Nanobody variants against the bacterial protein UC3_00833

The target is UC3_00833, a bacterial protein of the UPF0237 family, and the sequence shown may be one domain of it. The site spans several beta strands and their neighboring loops and helices.

Target sequence: MRGILTVVGKDKVGIIAGVSQELAALNLNILDVSQTIMDNYFTMMMVLSLEKSTVSFEEIREKLNVLGQSLGVTIHIQNEEIFNTMHKL

Starting nanobody (VHH), the first baseline: QLQLQESGPGLVKPSETLSLTCTVSGGSVSGVVDVDSWIRQPPGKGLEWIGHILMGVITLYNPSLENRVTISVDTSKNQFSLKLSSVTAADTAVYYCARLQIDPDEGTDEEYRGQGTLVTVSS

Here is the predicted structure of the unmutated complex.
Amino acid sequence: MRGILTVVGKDKVGIIAGVSQELAALNLNILDVSQTIMDNYFTMMMVLSLEKSTVSFEEIREKLNVLGQSLGVTIHIQNEEIFNTMHKL
Amino acid sequence: QLQLQESGPGLVKPSETLSLTCTVSGGSVSGVVDVDSWIRQPPGKGLEWIGHILMGVITLYNPSLENRVTISVDTSKNQFSLKLSSVTAADTAVYYCARLQIDPDEGTDEEYRGQGTLVTVSS
């Protein structure tokens, strides 16, 4: 199972380091990364492998949301389950 | 509030290029970051992510498709598009467009998805 991670916020020191450290702690492997600074925002997207995760997707999503608050950025993760629930729109 | 609608040919011949457009309507919000995406569901199978484009510039594609896929944005029409080249019957699916809107100042996000459009690859 794969996750798609999106990180957006005001650019500052430590965003990539903080995100990468949390992903390693959750045992999430980074498969691909695209990152740039656009206008006034740090923007980054990643493809992650969730296969070896030690916790549920809901816990991953919650921990990344908390990390985003501590780093001053918005972190959003999507997987097949999220797309399935959007079907009811 | 936002509404997304897929459009394009419902039938594509093998080896040709599948081309779809997503039109976004229902409101304009400045100061937000848009992540536009395409997803598909082959008959009787689960959803498969095709790719994202962030703010019309940064793309990230499913590695299994990346040599055949292009996602682009036309901001003047509030549209984004999918092109998938060299199609085969395996590319028959319902195709959905989606938009994730992130407000970086409020730290919030919202997701929107279209109703989907069936594209059949057949001679």

Numbering is sequential along each chain, with no antibody scheme. All structures and outcomes here come from computation, and none has been measured. Every replacement is in the binder, and each design is built on and compared with the baseline, the best design so far.

1. Asp109, in the binder's CDR3 loop, hydrogen-bonds to target His76. What does D109E, a longer side chain with the same charge, do?

Result: The replacement is predicted to be tolerated, and the baseline stays. Glu109 keeps the bond and also rests against His76, but the extra reach brings no evident benefit.

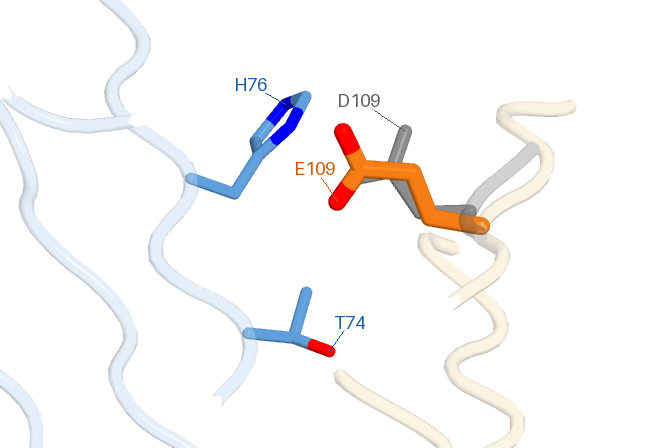
D109E near target Thr74 and His76, with the old side chain gray, the new one orange and target residues blue. Only one of the repeated predictions is pictured each time, with dashes for its possible hydrogen bonds; the text follows the consensus of the predictions, so the two can differ.

2. Leu60 in CDR2 lies against target Asp32, Met45, Met46 and Val47, while Asp103 in CDR3 grazes target Thr74. How do L60K and D103E fare together?

Result: This design is expected to be a weaker binder and is set aside. The model cannot place it reliably, so its contacts are unknown. Lysine may suit leucine's largely nonpolar surroundings poorly, though Glu103 could contribute.

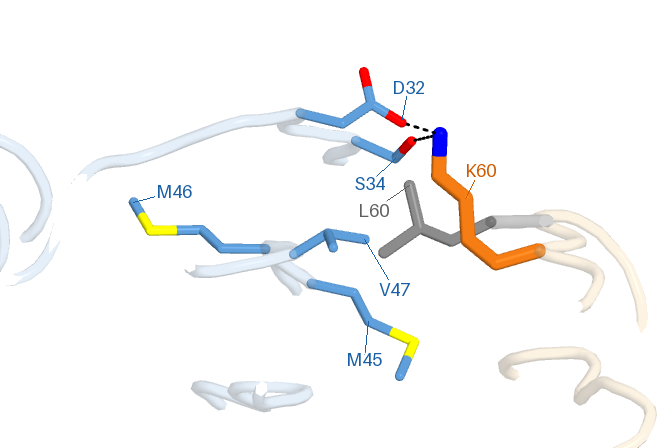
L60K beside target Asp32, Met45, Met46 and Val47.

3. Gly107 in CDR3 has no side chain and only brushes target Thr74. What happens with G107L?

Result: The replacement is expected to enhance affinity and joins the baseline. Leu107 settles against target Gly72 and Val73, while binder Ile58 loses contact with target Ser34. The likely benefit is a nonpolar side chain covering a target loop that glycine cannot reach.

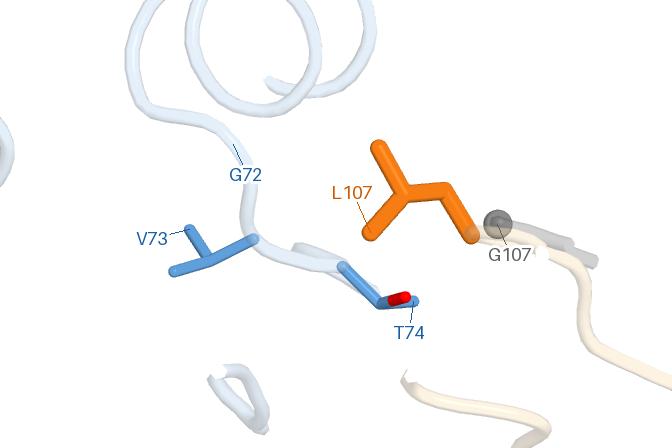
G107L beside target Gly72, Val73 and Thr74.

4. Leu54 in CDR2 contacts target Thr43 and Met45, and Glu111 in CDR3 leans on and hydrogen-bonds to target His76. What follows from L54H with E111S?

Result: The pair is predicted to be severely damaging and is dropped. His54 keeps the same neighbors, but Ser111 scarcely reaches His76, and target Met45 exchanges binder Ile58 for Val35. A polar ring beside methionine, the lost bond, or both may be responsible.

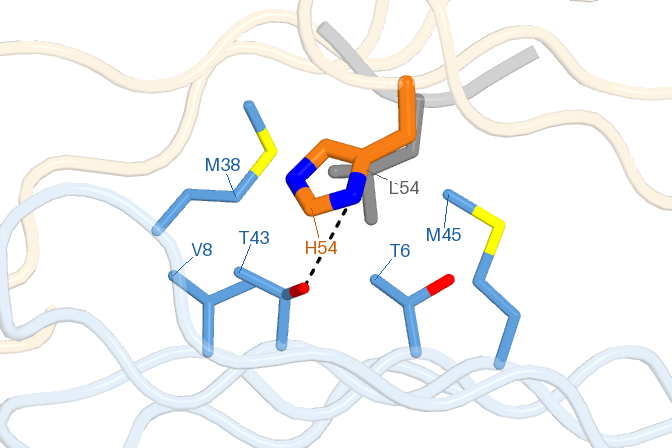
L54H near target Thr43 and Met45.

5. Binder Asp109 now touches target Thr74 and His76, bonding to the latter, while Tyr112 in CDR3 has no consistent partner. What do D109A and Y112M change?

Result: The predicted effect is neutral, so the baseline stands. Ala109 gives up the bond, Met112 skims target Met86 and His87, and binder Leu100 gains target Thr6. The Asp109 bond seems dispensable, unless these other changes compensate.

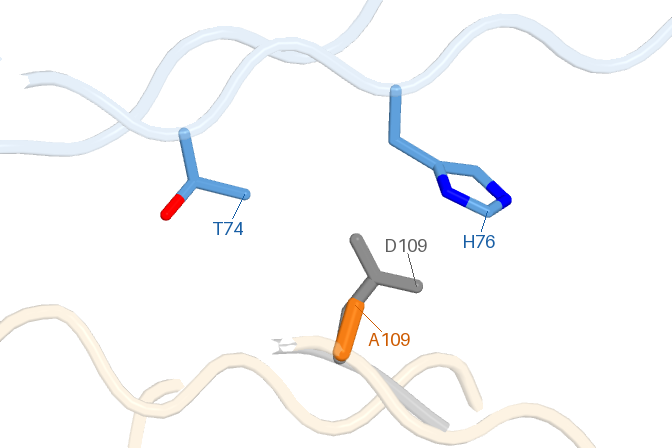
D109A beside target Thr74 and His76.

6. Ile102 in CDR3 sits against target Val8 and Thr74. How does I102E fare alongside Y112F, which removes a hydroxyl from the unengaged binder Tyr112?

Result: This design is far less likely to bind, by the model, and is discarded. No dependable complex emerges. Putting a charge against nonpolar Val8 is the more plausible cause, although the replacements are not tested separately.

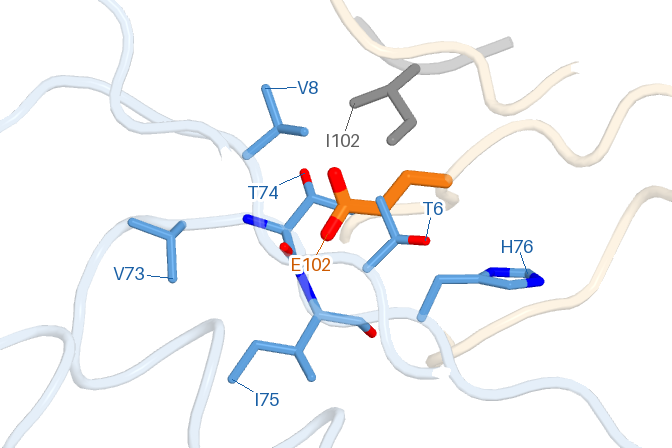
I102E, overlaid on the earlier design's pose, near target Val8, Thr74 and His76.

7. Binder Leu54 touches target Thr43 and Met45, and Ile58, also in CDR2, covers target Thr36, Met38 and Met45. What comes of L54I with I58N?

Result: The pair is predicted to be advantageous, and both carry forward. Ile54 keeps leucine's partners, while Asn58 hydrogen-bonds to target Ser34 and Thr43. Ser34 also gains a bond to the backbone of binder Thr59 and contact with binder Leu60, and binder Val33 meets target Tyr41. Pairing an amide with the strands' hydroxyls may help, but Ile54 could share the credit.

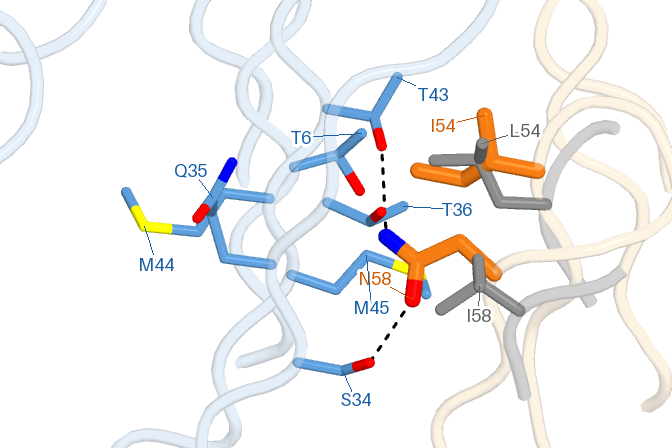
I58N and L54I near target Ser34, Thr36, Thr43 and Met45.

8. In CDR3, Pro104 rests on target Tyr41, and Leu107 now spans target Gln69, Gly72 and Val73. What is the effect of P104L with L107S?

Result: The predicted effect is negative, and neither is kept. Leu104 reaches target Val8 as well as Tyr41, but Ser107 only grazes target Thr74, and binder Val33 loses Tyr41. Uncovering the target loop probably costs something, consistent with design 3, and losing proline's rigidity may too.

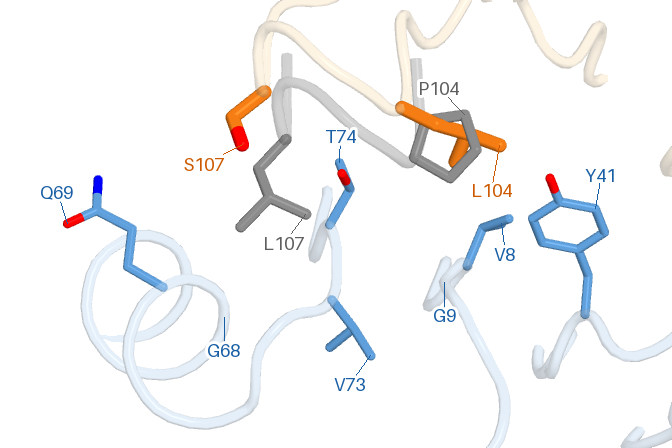
L107S and P104L near target Val8, Tyr41, Gln69 and Val73.

9. His52 in CDR2 contacts target Ile4 and Met45 and hydrogen-bonds to target Gln78, while binder Tyr112 brushes target Met86. Where do H52L and Y112Q lead?

Result: They are expected to reduce affinity, leaving the baseline unchanged. Leu52 retains only Met45, and Gln112 finds no lasting partner. The bonds from binder Asn58 to target Thr43 and binder Thr59 to target Ser34 also vanish, suggesting that CDR2 sits less snugly.

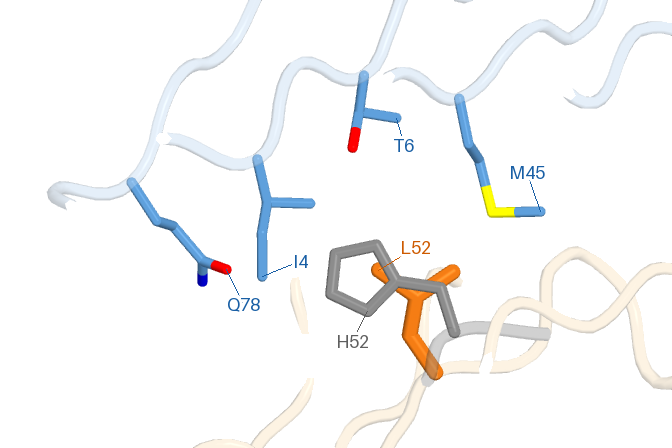
H52L among target Ile4, Met45 and Gln78.

10. Binder Asn58 bonds to target Ser34 and Thr43, and binder Leu107 covers target Gln69, Gly72 and Val73. What if N58L and L107Q make the first nonpolar and the second polar?

Result: A weaker binder is expected, so neither is adopted. Leu58 lies along target Ser34, Gln35, Thr36 and Met45 without hydrogen bonds, and Gln107 makes only glancing contacts. Either loss could explain the decline.

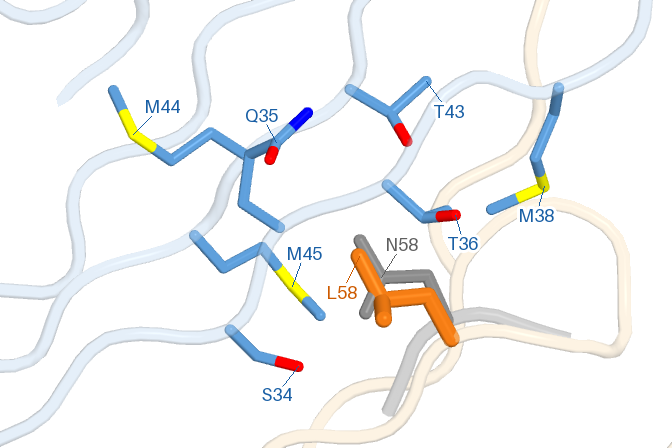
N58L near target Ser34, Gln35, Thr36 and Thr43.

11. In CDR2, Met55 touches target Met38 and Tyr41, and the Thr59 backbone bonds to target Ser34. How do M55I and T59L compare?

Result: The design is less likely to bind, by the model, and the baseline holds. Both new residues make only faint contact, and the backbone bond disappears. Binder Val57 and Pro63 pick up target Thr36 and Arg2 respectively, apparently too little to offset the losses.

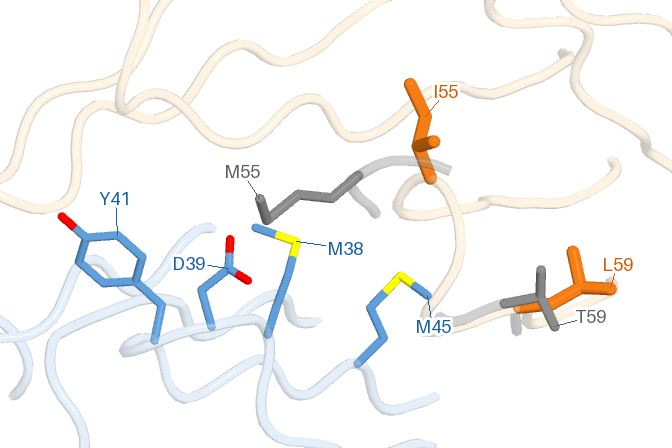
M55I and T59L near target Met38, Tyr41 and Met45.

12. Binder Met55 contacts target Met38 and Tyr41, while binder Glu111 bonds to target His76 and touches target Met86. What happens when M55S and E111G shrink both?

Result: The pair is predicted to be tolerated, without displacing the baseline. Ser55 still meets Met38, Gly111 forms a backbone-to-backbone bond with target Lys88, and binder Ala98 and Arg113 reach target His87. These contacts with the target's tail may balance the losses. Tolerance here also casts suspicion on His54 in design 4.

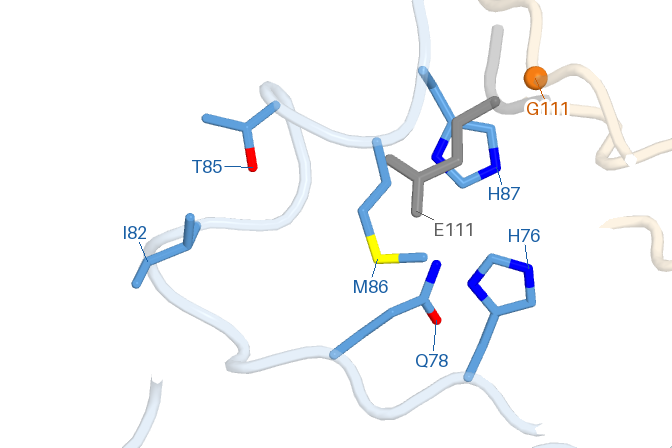
E111G near target His76, Gln78, Met86 and His87.

13. Binder Leu60 now contacts target Asp32, Ser34, Met45, Met46 and Val47. What does L60N, similar in size but polar, do alone?

Result: It is predicted to be damaging, and leucine stays. Asn60 bonds to Ser34 but otherwise keeps only Met45, while binder His52 loses target Ile4 and Gln78. The new hydrogen bond seems a poor trade for leucine's nonpolar bulk.

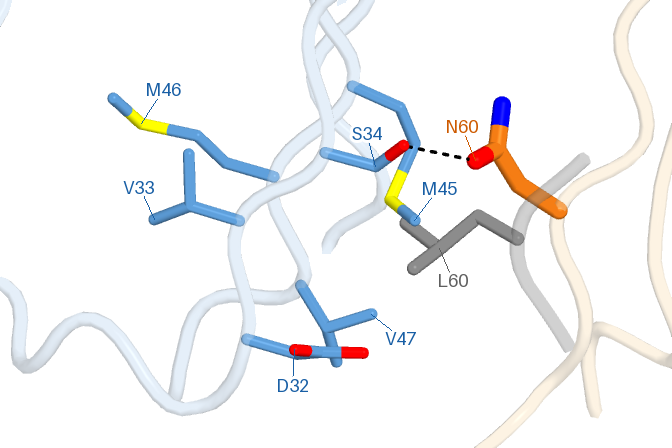
L60N beside target Asp32, Ser34, Met45 and Val47.

14. In CDR2, Val57 leans on target Met38, and Asn58 bonds to target Ser34 and Thr43. How does V57E fare with N58I, a return to the starting residue?

Result: The predicted effect is negative, and both are dropped. Glu57 still touches Met38, but Ile58 holds only target Thr36. The lost bonds may matter, as may a charge placed beside methionine.

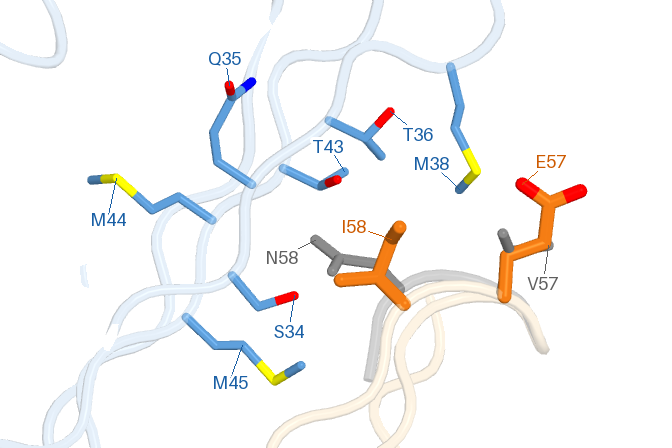
N58I and V57E near target Ser34, Thr36, Met38 and Thr43.

15. Binder Met55 lies against target Met38 and Tyr41, near the Asn58 bonds to target Ser34 and Thr43. What if M55G removes one side chain while N58W enlarges the other?

Result: This design is expected to be a stronger binder and becomes the baseline. Trp58 spreads across target Ser34, Gln35, Thr36, Met38 and Thr43, while Gly55 hardly contacts Met38. Binder Asp105 gains a bond to Tyr41, though binder His52 loses its bond to target Gln78. The broad ring may outweigh the lost hydrogen bonds, perhaps with glycine making room, but neither replacement is isolated.

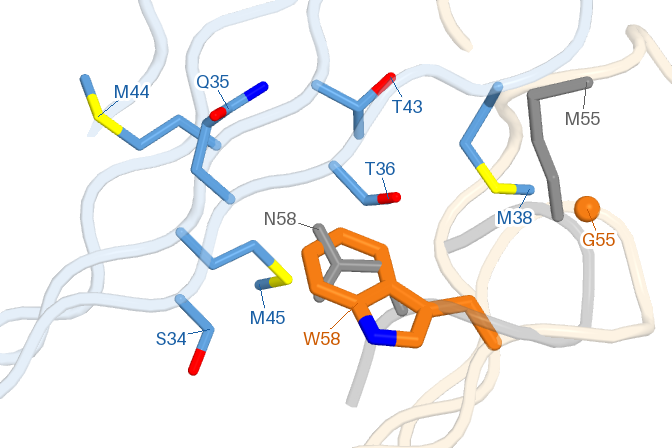
N58W and M55G near target Ser34, Thr36, Met38 and Thr43.

16. Binder Trp58 covers the strands around target Thr36. Binder Leu107 touches target Gln69, Gly72 and Val73, and its backbone bonds to Gln69. What do W58N and L107Q bring?

Result: They are expected to reduce affinity and are not retained. Asn58 restores the bonds to target Ser34 and Thr43 but gives up target Gln35 and Met38, and Gln107 keeps only Gly72. Reduced coverage at either position could be the cause.

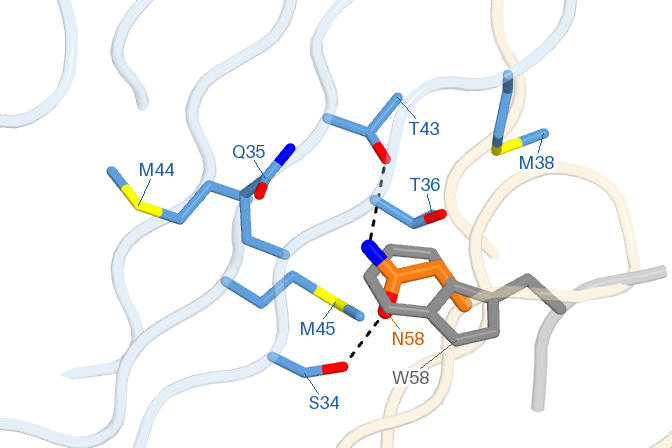
W58N beside target Ser34, Gln35, Met38 and Thr43.

17. Binder Leu60 rests on target Ser34 and Met45, with target Asp32 nearby. What does the positive charge of L60R do?

Result: The predicted effect is strongly negative, and leucine remains. Arg60 forms a salt bridge with Asp32 and a hydrogen bond to Ser34, yet Met45 loses contact with binder positions 35, 54 and 60. Uncovering this methionine probably costs more than the polar contacts return, in keeping with the lysine and asparagine designs.

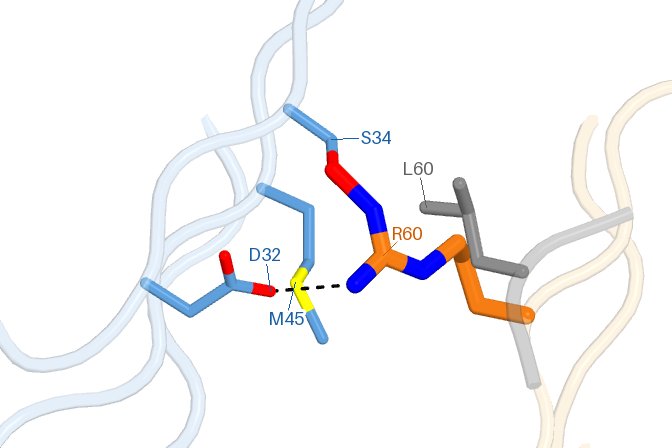
L60R beside target Asp32, Ser34 and Met45.

The best overall is design 15, carrying L54I, M55G, I58W and G107L relative to the start. It is expected to be a far stronger binder than the starting nanobody, with moderate confidence in its modelled interface.

Final sequence: QLQLQESGPGLVKPSETLSLTCTVSGGSVSGVVDVDSWIRQPPGKGLEWIGHIIGGVWTLYNPSLENRVTISVDTSKNQFSLKLSSVTAADTAVYYCARLQIDPDELTDEEYRGQGTLVTVSS

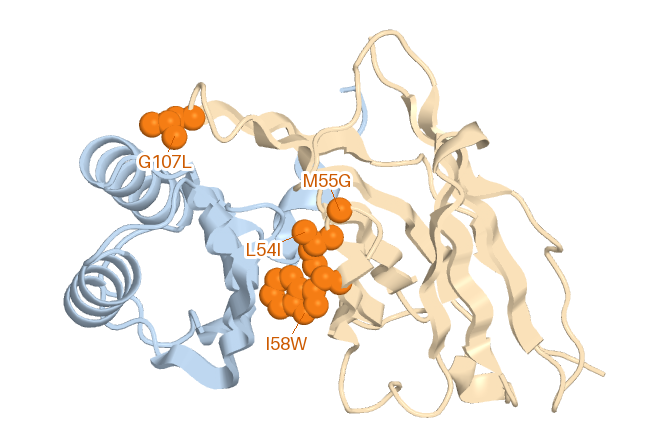
The whole final complex, with the target pale blue, the binder pale orange and side chains that differ from the start as orange spheres.

The predictions favor a binder that covers target Met45 with Val35, His52, Ile54 and Leu60, and reaches target Gly72 and Val73 with Leu107. The two leucines have the clearest support, from single replacements. Paired replacements favor tryptophan at binder position 58 alongside Gly55, ahead of hydrogen-bonding asparagine alongside Met55, and suggest keeping nonpolar Ile102 against target Val8. Framework residues Ile39, Leu47 and Trp49 surround target Phe83, though they are never varied.

The binder's acidic side chains at 109 and 111, facing target His76, appear more negotiable. The predictions disfavor polar or charged replacements at binder position 60 and, less certainly, at 54, 102 and 107. On this surface, a new hydrogen bond or salt bridge is not expected to repay the loss of nonpolar cover over target Met45.